# Side-chain swaps in a nanobody against a putative pterin-4-alpha-carbinolamine dehydratase

The starting design was a 125-residue nanobody (VHH) with no clearly predicted way of sitting on its target, a putative pterin-4-alpha-carbinolamine dehydratase from Actinomycetes. All structures and binding effects described here were computed, and none was measured.

Target sequence: MGLLDDDRITAALTELDGWQRDGDAIAKTFTFSSFGAAMAFMAAAAPRIDEMDHHPEWSNVYDRVTVRLSSHDAGGITERDVTLATVLEQVSGTVP

Starting nanobody: QVQLQESGGGLVQAGGSLRLSCTTSGFGSSLYVHSWFRQAPGEEREFVGAIYGFLDLTDYADSVEGRFTISRDNAKNTFYLQMNSLKTEDTAVYYCARGVLIDDRDLRGARFDVWGQGTQVTVSS

Modelled complex:
Amino acid sequence: MGLLDDDRITAALTELDGWQRDGDAIAKTFTFSSFGAAMAFMAAAAPRIDEMDHHPEWSNVYDRVTVRLSSHDAGGITERDVTLATVLEQVSGTVP
Amino acid sequence: QVQLQESGGGLVQAGGSLRLSCTTSGFGSSLYVHSWFRQAPGEEREFVGAIYGFLDLTDYADSVEGRFTISRDNAKNTFYLQMNSLKTEDTAVYYCARGVLIDDRDLRGARFDVWGQGTQVTVSS
């Protein structure tokens, strides 16, 4: 999985609702119905993240989870970052 | 709900070529693995090839490498299998599939949960 140029990053963000470019990363803040739901999201995502061996920089404040995806070893945004974003969107759809 | 529909199957002579198309009713997207599988009578369904991502990463079964090419046109919500130098052993029902990639090193290991109905390809000697 390789580094994406600007045109391909733009294309990916067109397909990923609510994600924005943040320098050498893509980022989104997910909002859930409660703190408990935010925790359930992160817990449900963990095995998928482990399977990929690609980990987000993320944080939780109350009902929100802020996610930042980048590939520091490649020096920017890669296909793996876009793949993980897709996985997180799928997991978020399973949580109230 | 996303649906896949194959077209382009038929009868072709050995050494000939055929192009299969798979049209998706939903968003035709580089975020998914698009793949072709095939099944001959009495055989298990086998992987033929896959395409993924914005860099068009591909993988092919050894039996078709160099003869078959997967491509896609997201504007038309369609992906293709170009089959060249066809052999009688290529006779099968061909299925297109869509999956979510889990491991970026293994396109074949995607979670394929949307499948087409299949199209018959018959290669005569």
């Amino acid at each position: 999985m390789g580094l994406l140029d600007d045109d391909r990053i733009t294309a990916a963000l067109t397909e990923l609702d609510g994600w924005q470019r943040d320098g050498d990363a893509i980022a989104k803040t997910f909002t859930f119905s409660s703190f408990g739901a935010a925790m359930a999201f992160m817990a449900a995502a963990a095995p998928r993240i482990d399977e990929m061996d690609h980990h987000p920089e993320w944080s939780n404040v109350y009902d929100r989870v802020t996610v930042r995806l980048s590939s520091h070893d490649a020096g920017g945004i890669t296909e793996r970052d876009v793949t993980l974003a897709t996985v997180l969107e799928q997991v978020s759809g399973t949580v109230p | 709900q996303v649906q896949l529909q194959e077209s382009g199957g038929g009868l072709v002579q050995a050494g000939g070529s055929l192009r299969l198309s798979c049209t998706t009713s939903g968003f035709g997207s580089s975020l998914y693995v698009h793949s072709w599988f095939r099944q001959a009578p009495g055989e298990e369904r086998e992987f033929v090839g896959a395409i993924y991502g914005f860099l068009d990463l591909t993988d092919y079964a050894d039996s078709v490498e160099g003869r078959f090419t997967i491509s896609r046109d997201n504007a038309k919500n369609t992906f293709y299998l170009q089959m060249n130098s066809l052999k009688t052993e290529d006779t099968a029902v061909y299925y297109c599939a869509r999956g979510v990639l889990i491991d970026d090193r293994d396109l074949r290991g995607a979670r394929f949960d949307v499948w087409g109905q299949g199209t018959q390809v018959t290669v005569s000697s």

Residues are numbered sequentially along each chain, without an antibody numbering scheme. Each step applied one or more swaps to the best design so far and was compared with it.

## 1. I102V

The predicted effect of I102V, in the binder's CDR3, was negative. Valine kept the branched shape of isoleucine with one carbon fewer. Neither version could be placed reliably on the target, so there were no contacts to explain the drop, and the starting design stayed.

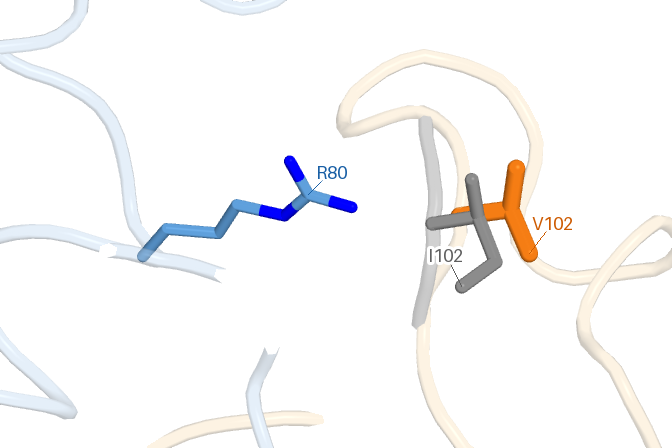
I102V near target R80, with the old binder laid onto the new pose, the old side chain in gray, the new one in orange and the target in blue. The close-ups each come from a single predicted structure, whose polar contacts are dashed; the discussion ignores those that don't recur across predictions.

## 2. V100Y + L101Y

V100Y + L101Y was expected to hurt. Neighboring aliphatic residues in CDR3 became larger aromatics with hydroxyl tips, and the nanobody still had no settled position. The cost could not be assigned to either tyrosine, and both were dropped.

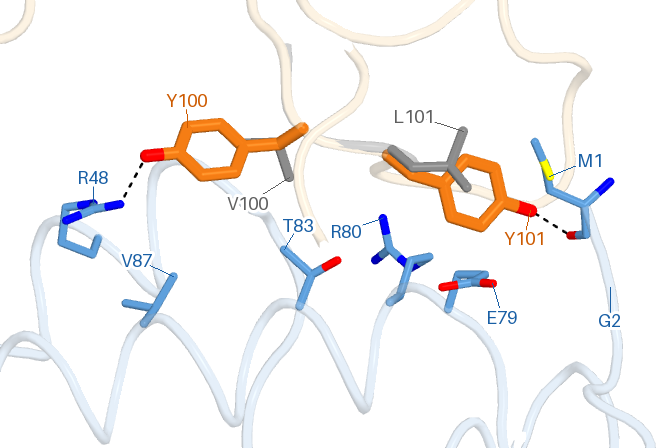
V100Y + L101Y, with the old binder laid onto the new pose, among target residues including R48, E79, R80, T83 and V87.

## 3. R111F

R111F, in CDR3, had a large positive predicted effect. The nanobody now took up a well-defined position on a mostly helical surface, with its F111 lying against target R48.

An aromatic ring can rest on an arginine's flat guanidinium group or its hydrocarbon stem, whereas another arginine brings a like charge. The swap therefore plausibly replaced repulsion with useful packing. This became the best design so far.

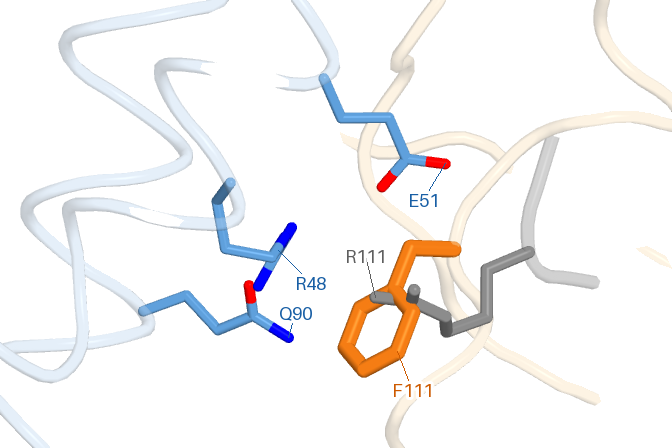
R111F with target R48, E51 and Q90.

## 4. L31F + V100I

Together, L31F + V100I were expected to hurt badly. Binder L31, in CDR1, had nestled among target E15, L16 and V82, while binder V100 had rested on target T86 and V87. The variant lost its defined placement. Both swaps kept hydrophobic character but added volume, which suggested crowding at one site or both. Neither was kept.

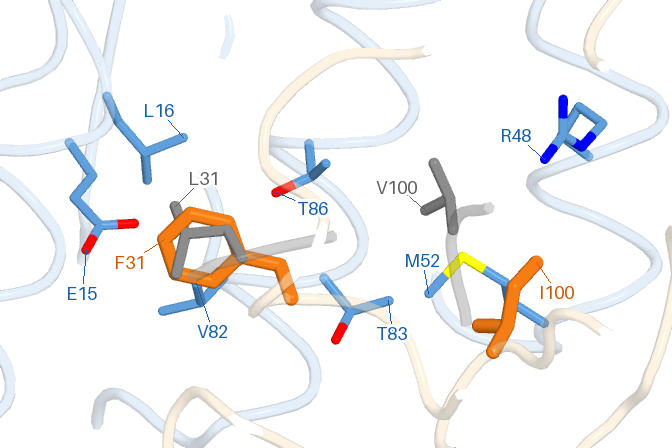
L31F + V100I with target residues including E15, L16, V82, T83 and T86.

## 5. Y32I + L55I

For Y32I + L55I, the predicted effect was strongly negative. The binder's Y32 in CDR1 had leaned on target T86, and its L55 in CDR2 on target E79. With the isoleucines, no dependable complex emerged. Isoleucine branches next to the backbone and may have reproduced neither the ring's surface nor leucine's shape, though the pair did not separate these possibilities.

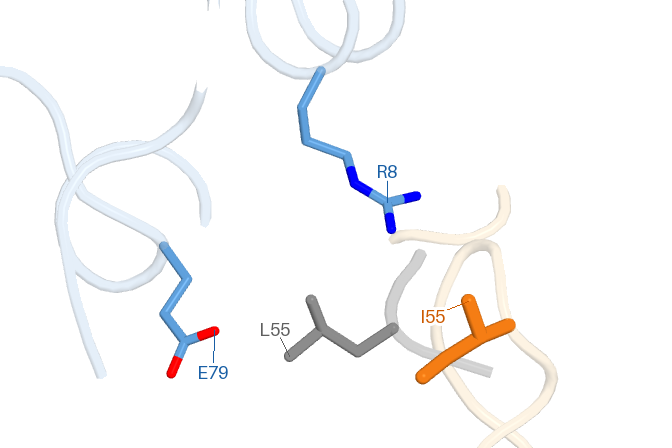
L55I near target R8 and E79, with the variant laid onto the earlier design's pose.

## 6. L55N

L55N alone was expected to hurt a great deal. Binder L55 had packed against target E79, and with asparagine the whole docking arrangement became uncertain. A polar amide might seem a natural neighbor for glutamate, but glutamate also has a nonpolar stem, which leucine probably covered better.

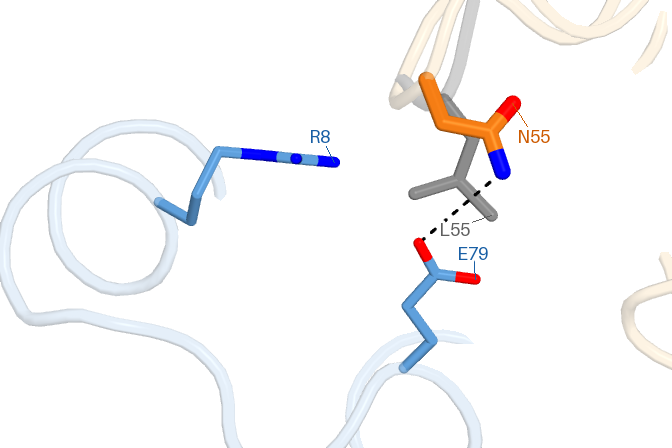
L55N with target R8 and E79.

## 7. L55K + V100Y

The predicted effect of L55K + V100Y was large and negative. The old side chains had touched target E79 and the target's T86 and V87, respectively, whereas the variant could not be placed with confidence. Lysine could in principle have paired with E79, but any such benefit was evidently too small to offset losing leucine, adding a bulky tyrosine, or both.

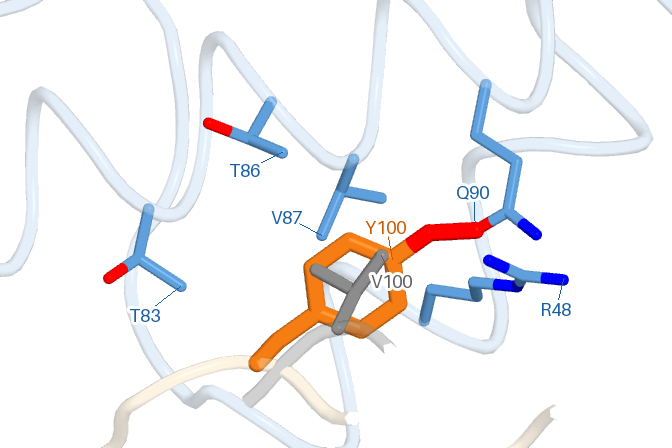
V100Y with target R48, T83, T86, V87 and Q90.

## 8. V100T + D104N

V100T + D104N was expected to hurt severely. Binder D104 had sat close to the like charge of target E79, so neutralizing it looked reasonable on paper. Threonine, meanwhile, kept valine's shape but put a hydroxyl in the side chain that had met target T86 and V87. The variant had no reliable placement. Burying that hydroxyl may have been costly, or the aspartate may have had a useful role despite its acidic neighbor.

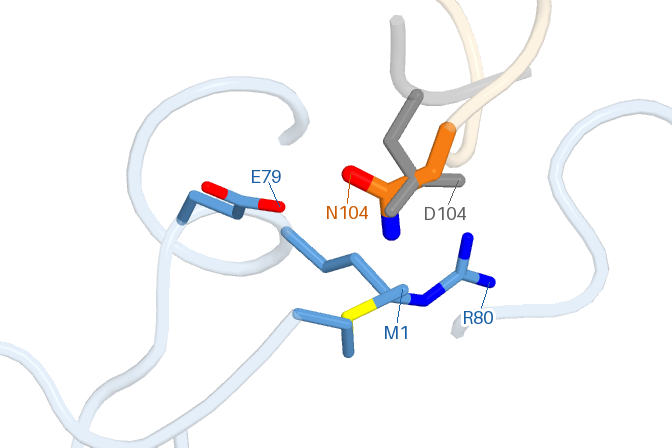
D104N near target M1, E79 and R80, with the variant laid onto the earlier design's pose.

## 9. L31P + Y32I

A strongly negative predicted effect came with L31P + Y32I. These adjacent CDR1 residues had together covered target E15, L16, V82 and T86, and without them the nanobody's position was unresolved. Proline restricts the backbone and lacks an amide hydrogen, so it may have reshaped the loop, while loss of the tyrosine ring could also have contributed.

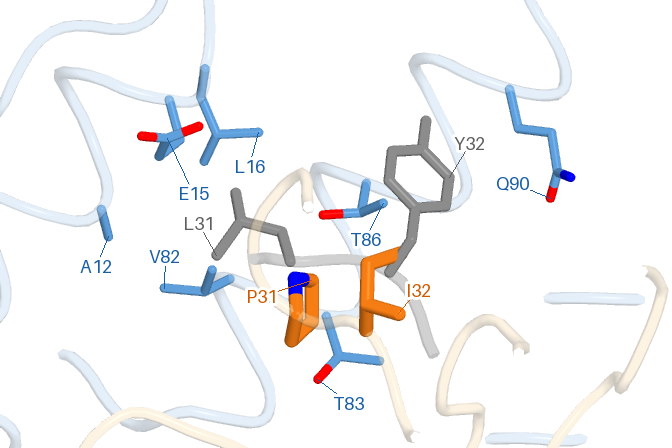
L31P + Y32I with target residues including A12, E15, L16, V82 and T86.

## 10. S29R + L31I

S29R + L31I was expected to hurt. Binder S29 had hydrogen-bonded to target E15, but arginine only packed against it, forming no salt bridge despite the opposite charges. Binder I31 kept leucine's contacts with target E15, L16 and V82 and added a backbone hydrogen bond to E15.

Farther away, binder R105 lost its salt bridge to target E79. The lost polar interactions may have outweighed the new one, and the R111F design remained the best so far.

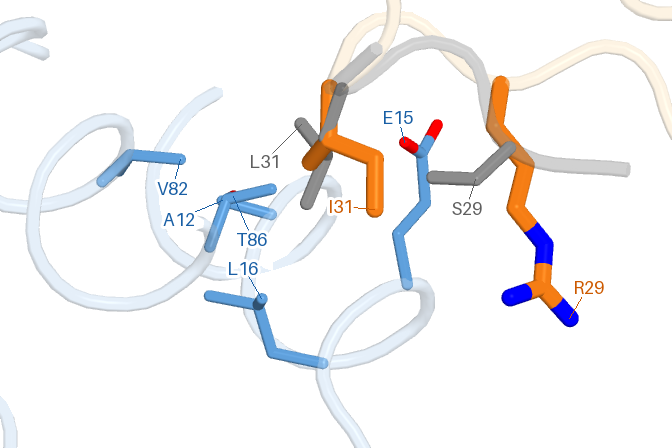
S29R + L31I with target A12, E15, L16, V82 and T86.

## 11. F54E + V100S

With F54E + V100S, the predicted effect was sharply negative. Binder F54, in CDR2, had lain against target L4, R8, A12 and V82 and made a backbone hydrogen bond to R8. Binder V100 had covered target T86 and V87. No convincing placement survived the swaps. Both removed hydrophobic surface, which any attraction between the new glutamate and target R8 apparently could not replace.

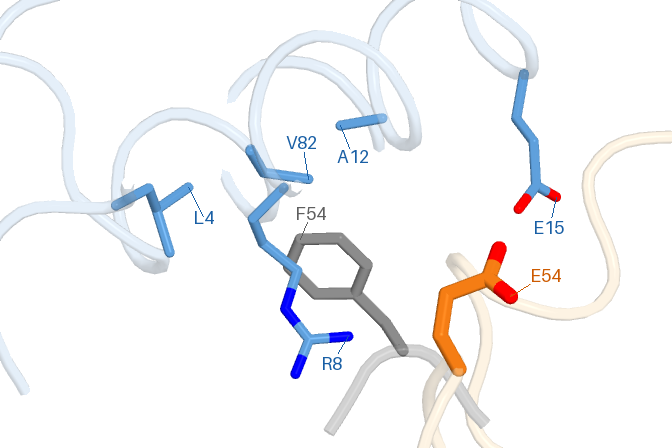
F54E near target L4, R8, A12, E15 and V82, with the variant laid onto the earlier design's pose.

## 12. S30E + V100L

The pair S30E + V100L was expected to hurt greatly. Binder S30 had made backbone and side-chain hydrogen bonds to target E15, and glutamate replaced them with a like charge at close range. Binder L100 still touched target T86 but no longer V87.

Elsewhere, binder D56 gained a salt bridge to target R8, while binder D113 lost its packing with target Q90. Repulsion at E15 and a poorer fit at binder position 100 were both plausible causes of the drop.

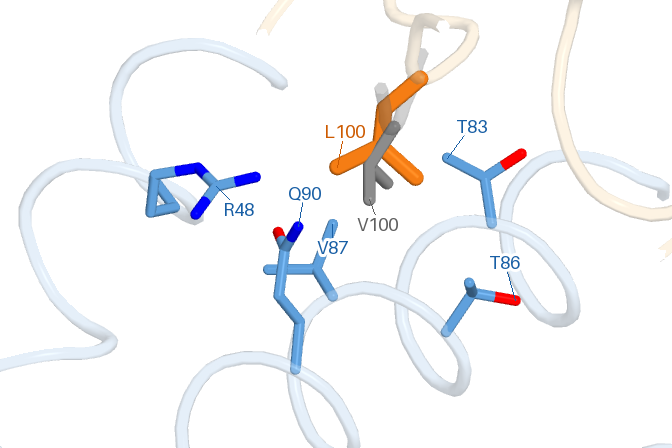
V100L with target R48, T83, T86, V87 and Q90.

## 13. Y52N + D103R

Y52N + D103R was expected to help a great deal. Binder Y52, in CDR2, had only grazed target T83, and asparagine made no lasting contact. Neither residue at CDR3 position 103 held a steady contact at this stage, so direct interactions did not explain the gain.

Around them, binder L101 came to rest on target T83, binder D104 was no longer close to target E79, and binder F54 let go of target L4. The loops may have settled with better packing and less repulsion. Both swaps joined R111F in the best design so far, with their separate contributions unknown.

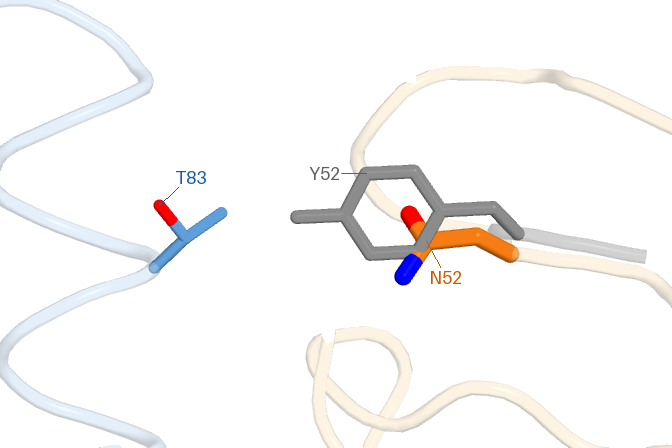
Y52N with target T83.

## 14. V100H

On its own, V100H had a large negative predicted effect. In the updated design, binder V100 had packed against target T86, V87 and Q90. Histidine kept V87 and Q90 and hydrogen-bonded to target R48, but gave up T86.

Binder L31 gained packing with target A12 and T86, while the binder's L101 and F111 lost theirs with target T83 and Q90, respectively. The larger, more polar ring probably disturbed the fit of CDR3 by more than a hydrogen bond could repay. Valine stayed.

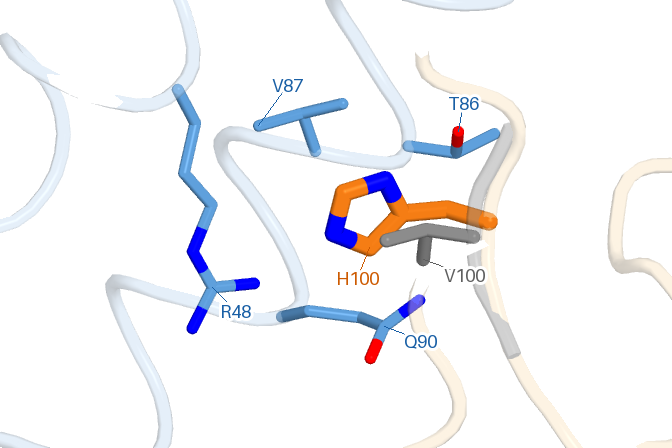
V100H with target R48, T86, V87 and Q90.

## 15. Y32T

Y32T was expected to hurt badly. The binder's tyrosine had rested on target T86, and with threonine the nanobody no longer had a clear position. Because this swap came alone, it pointed directly to Y32, whose ring likely supplied reach or loop support that a short, branched side chain could not.

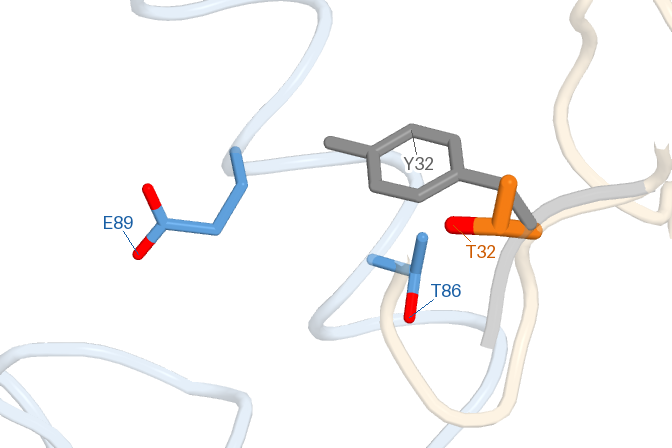
Y32T near target T86 and E89, with the variant laid onto the earlier design's pose.

## 16. I102L

The predicted effect of I102L was about neutral. Binder I102 had packed against target E51 and M52, and leucine kept both while also reaching target R48. Binder R103 picked up packing with target E51 as well. The site appeared to accept either isomer, but the extra contacts brought no clear advantage, and isoleucine was retained.

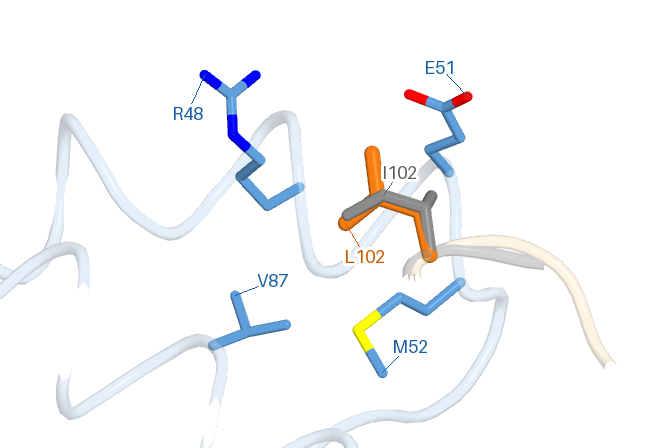
I102L with target R48, E51, M52 and V87.

## 17. G28L + D113G

G28L + D113G had a positive predicted effect. Binder G28 had just brushed target E15, and leucine found no steady partner. Binder D113 had packed against and hydrogen-bonded to target Q90, which glycine scarcely reached.

In exchange, binder F111 switched from packing against target Q90 to a backbone hydrogen bond with it, and binder L31 extended onto target A12 and T86. The benefit thus seemed indirect, perhaps through adjustments of CDR1 and CDR3. Neither swap could be credited alone, and both were carried forward.

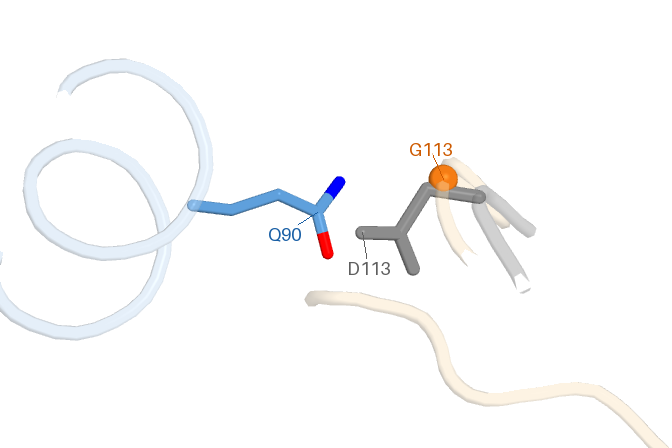
D113G with target Q90.

## 18. F27Y + F54D

F27Y + F54D was expected to hurt severely. Binder F27 had leaned on target E15, while binder F54 had covered target R8, A12 and V82 and made a backbone hydrogen bond to R8. The variant gave no trustworthy arrangement. Putting a short, charged aspartate on that largely nonpolar patch was the likelier cause, although the added hydroxyl at binder position 27 could not be ruled out.

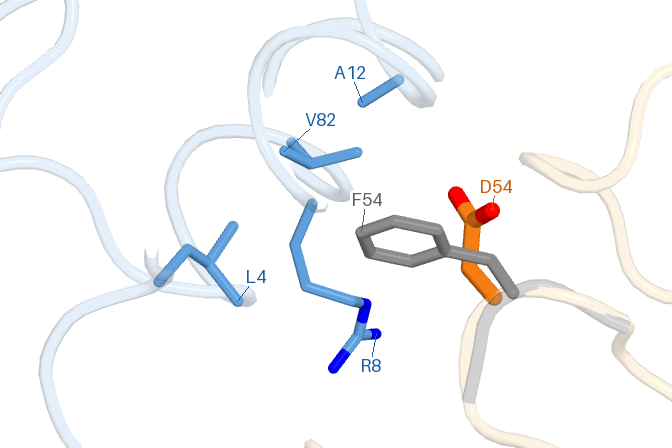
F54D near target L4, R8, A12 and V82, with the variant laid onto the earlier design's pose.

## 19. F54D + F111Y

For F54D + F111Y, the predicted effect was strongly negative. The binder lost its ring against target R8, A12 and V82. Its F111, which had packed against target R48 and made a backbone hydrogen bond to target Q90, gained a hydroxyl. The placement again became uncertain. Sharing F54D with the previous step made that swap the main suspect and left the effect of F111Y unknown.

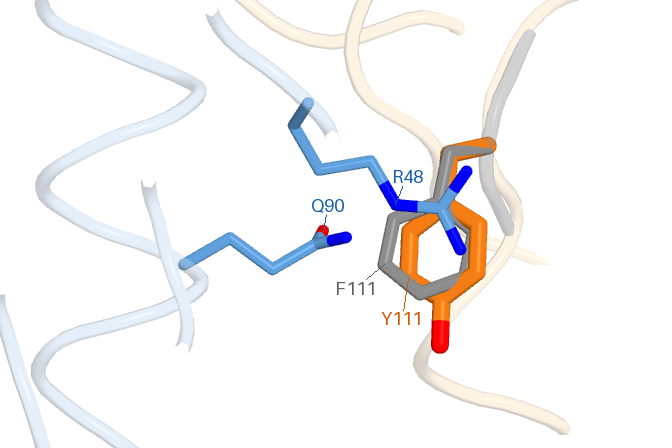
F111Y near target R48 and Q90, with the variant laid onto the earlier design's pose.

## The best design and what the target favors

The best design overall came from step 17 and carried G28L + Y52N + D103R + R111F + D113G. Relative to the start, the predicted effect was large and positive, and the interface was modelled with confidence.

Final nanobody: QVQLQESGGGLVQAGGSLRLSCTTSGFLSSLYVHSWFRQAPGEEREFVGAINGFLDLTDYADSVEGRFTISRDNAKNTFYLQMNSLKTEDTAVYYCARGVLIRDRDLRGAFFGVWGQGTQVTVSS

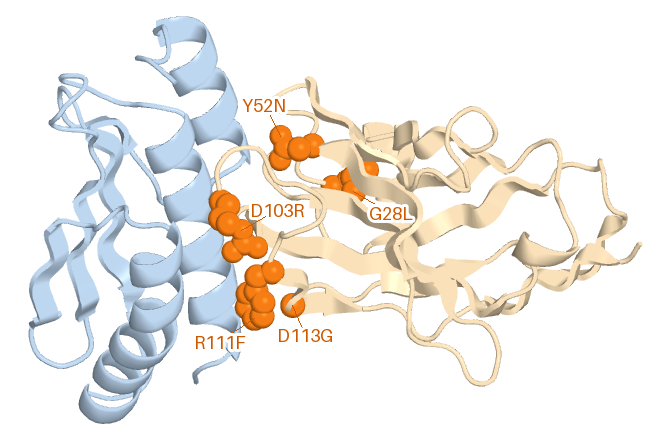
The whole final complex, with the target in pale blue, the binder in pale orange and the side chains that differ from the start as orange spheres.

In the binder's CDR3, the predictions favored phenylalanine over arginine at 111, against target R48, and a compact valine at 100, against target T86, V87 and Q90. Every variant that replaced V100 fared worse, though only histidine was tried alone. Binder L101 covered target T83, and either isoleucine or leucine at binder position 102 suited target E51 and M52. Complementary charges completed this loop in the final model, where binder R103, D104 and R105 formed salt bridges with target E51, R80 and E79, respectively.

In CDR1, the favored arrangement surrounded target E15 with the binder's F27 ring and its small hydrogen-bonding residues S29 and S30. Binder L31 fitted among target A12, E15, L16, V82 and T86, and binder Y32 rested on T86. In CDR2, the predictions favored an aromatic F54 on target R8, A12 and V82 and a leucine at binder position 55 against target E79. Single swaps supported Y32 and L55, while the case for the other CDR1 and CDR2 residues rested on contacts and paired swaps.

The predictions argued against acidic side chains at binder positions 30 and 54, against shortening Y32, and against changing the size or polarity of L31 and V100. Overall, they favored close-fitting nonpolar side chains, even against some charged target residues, and did not reward a new hydrogen bond or salt bridge that came at the expense of that fit.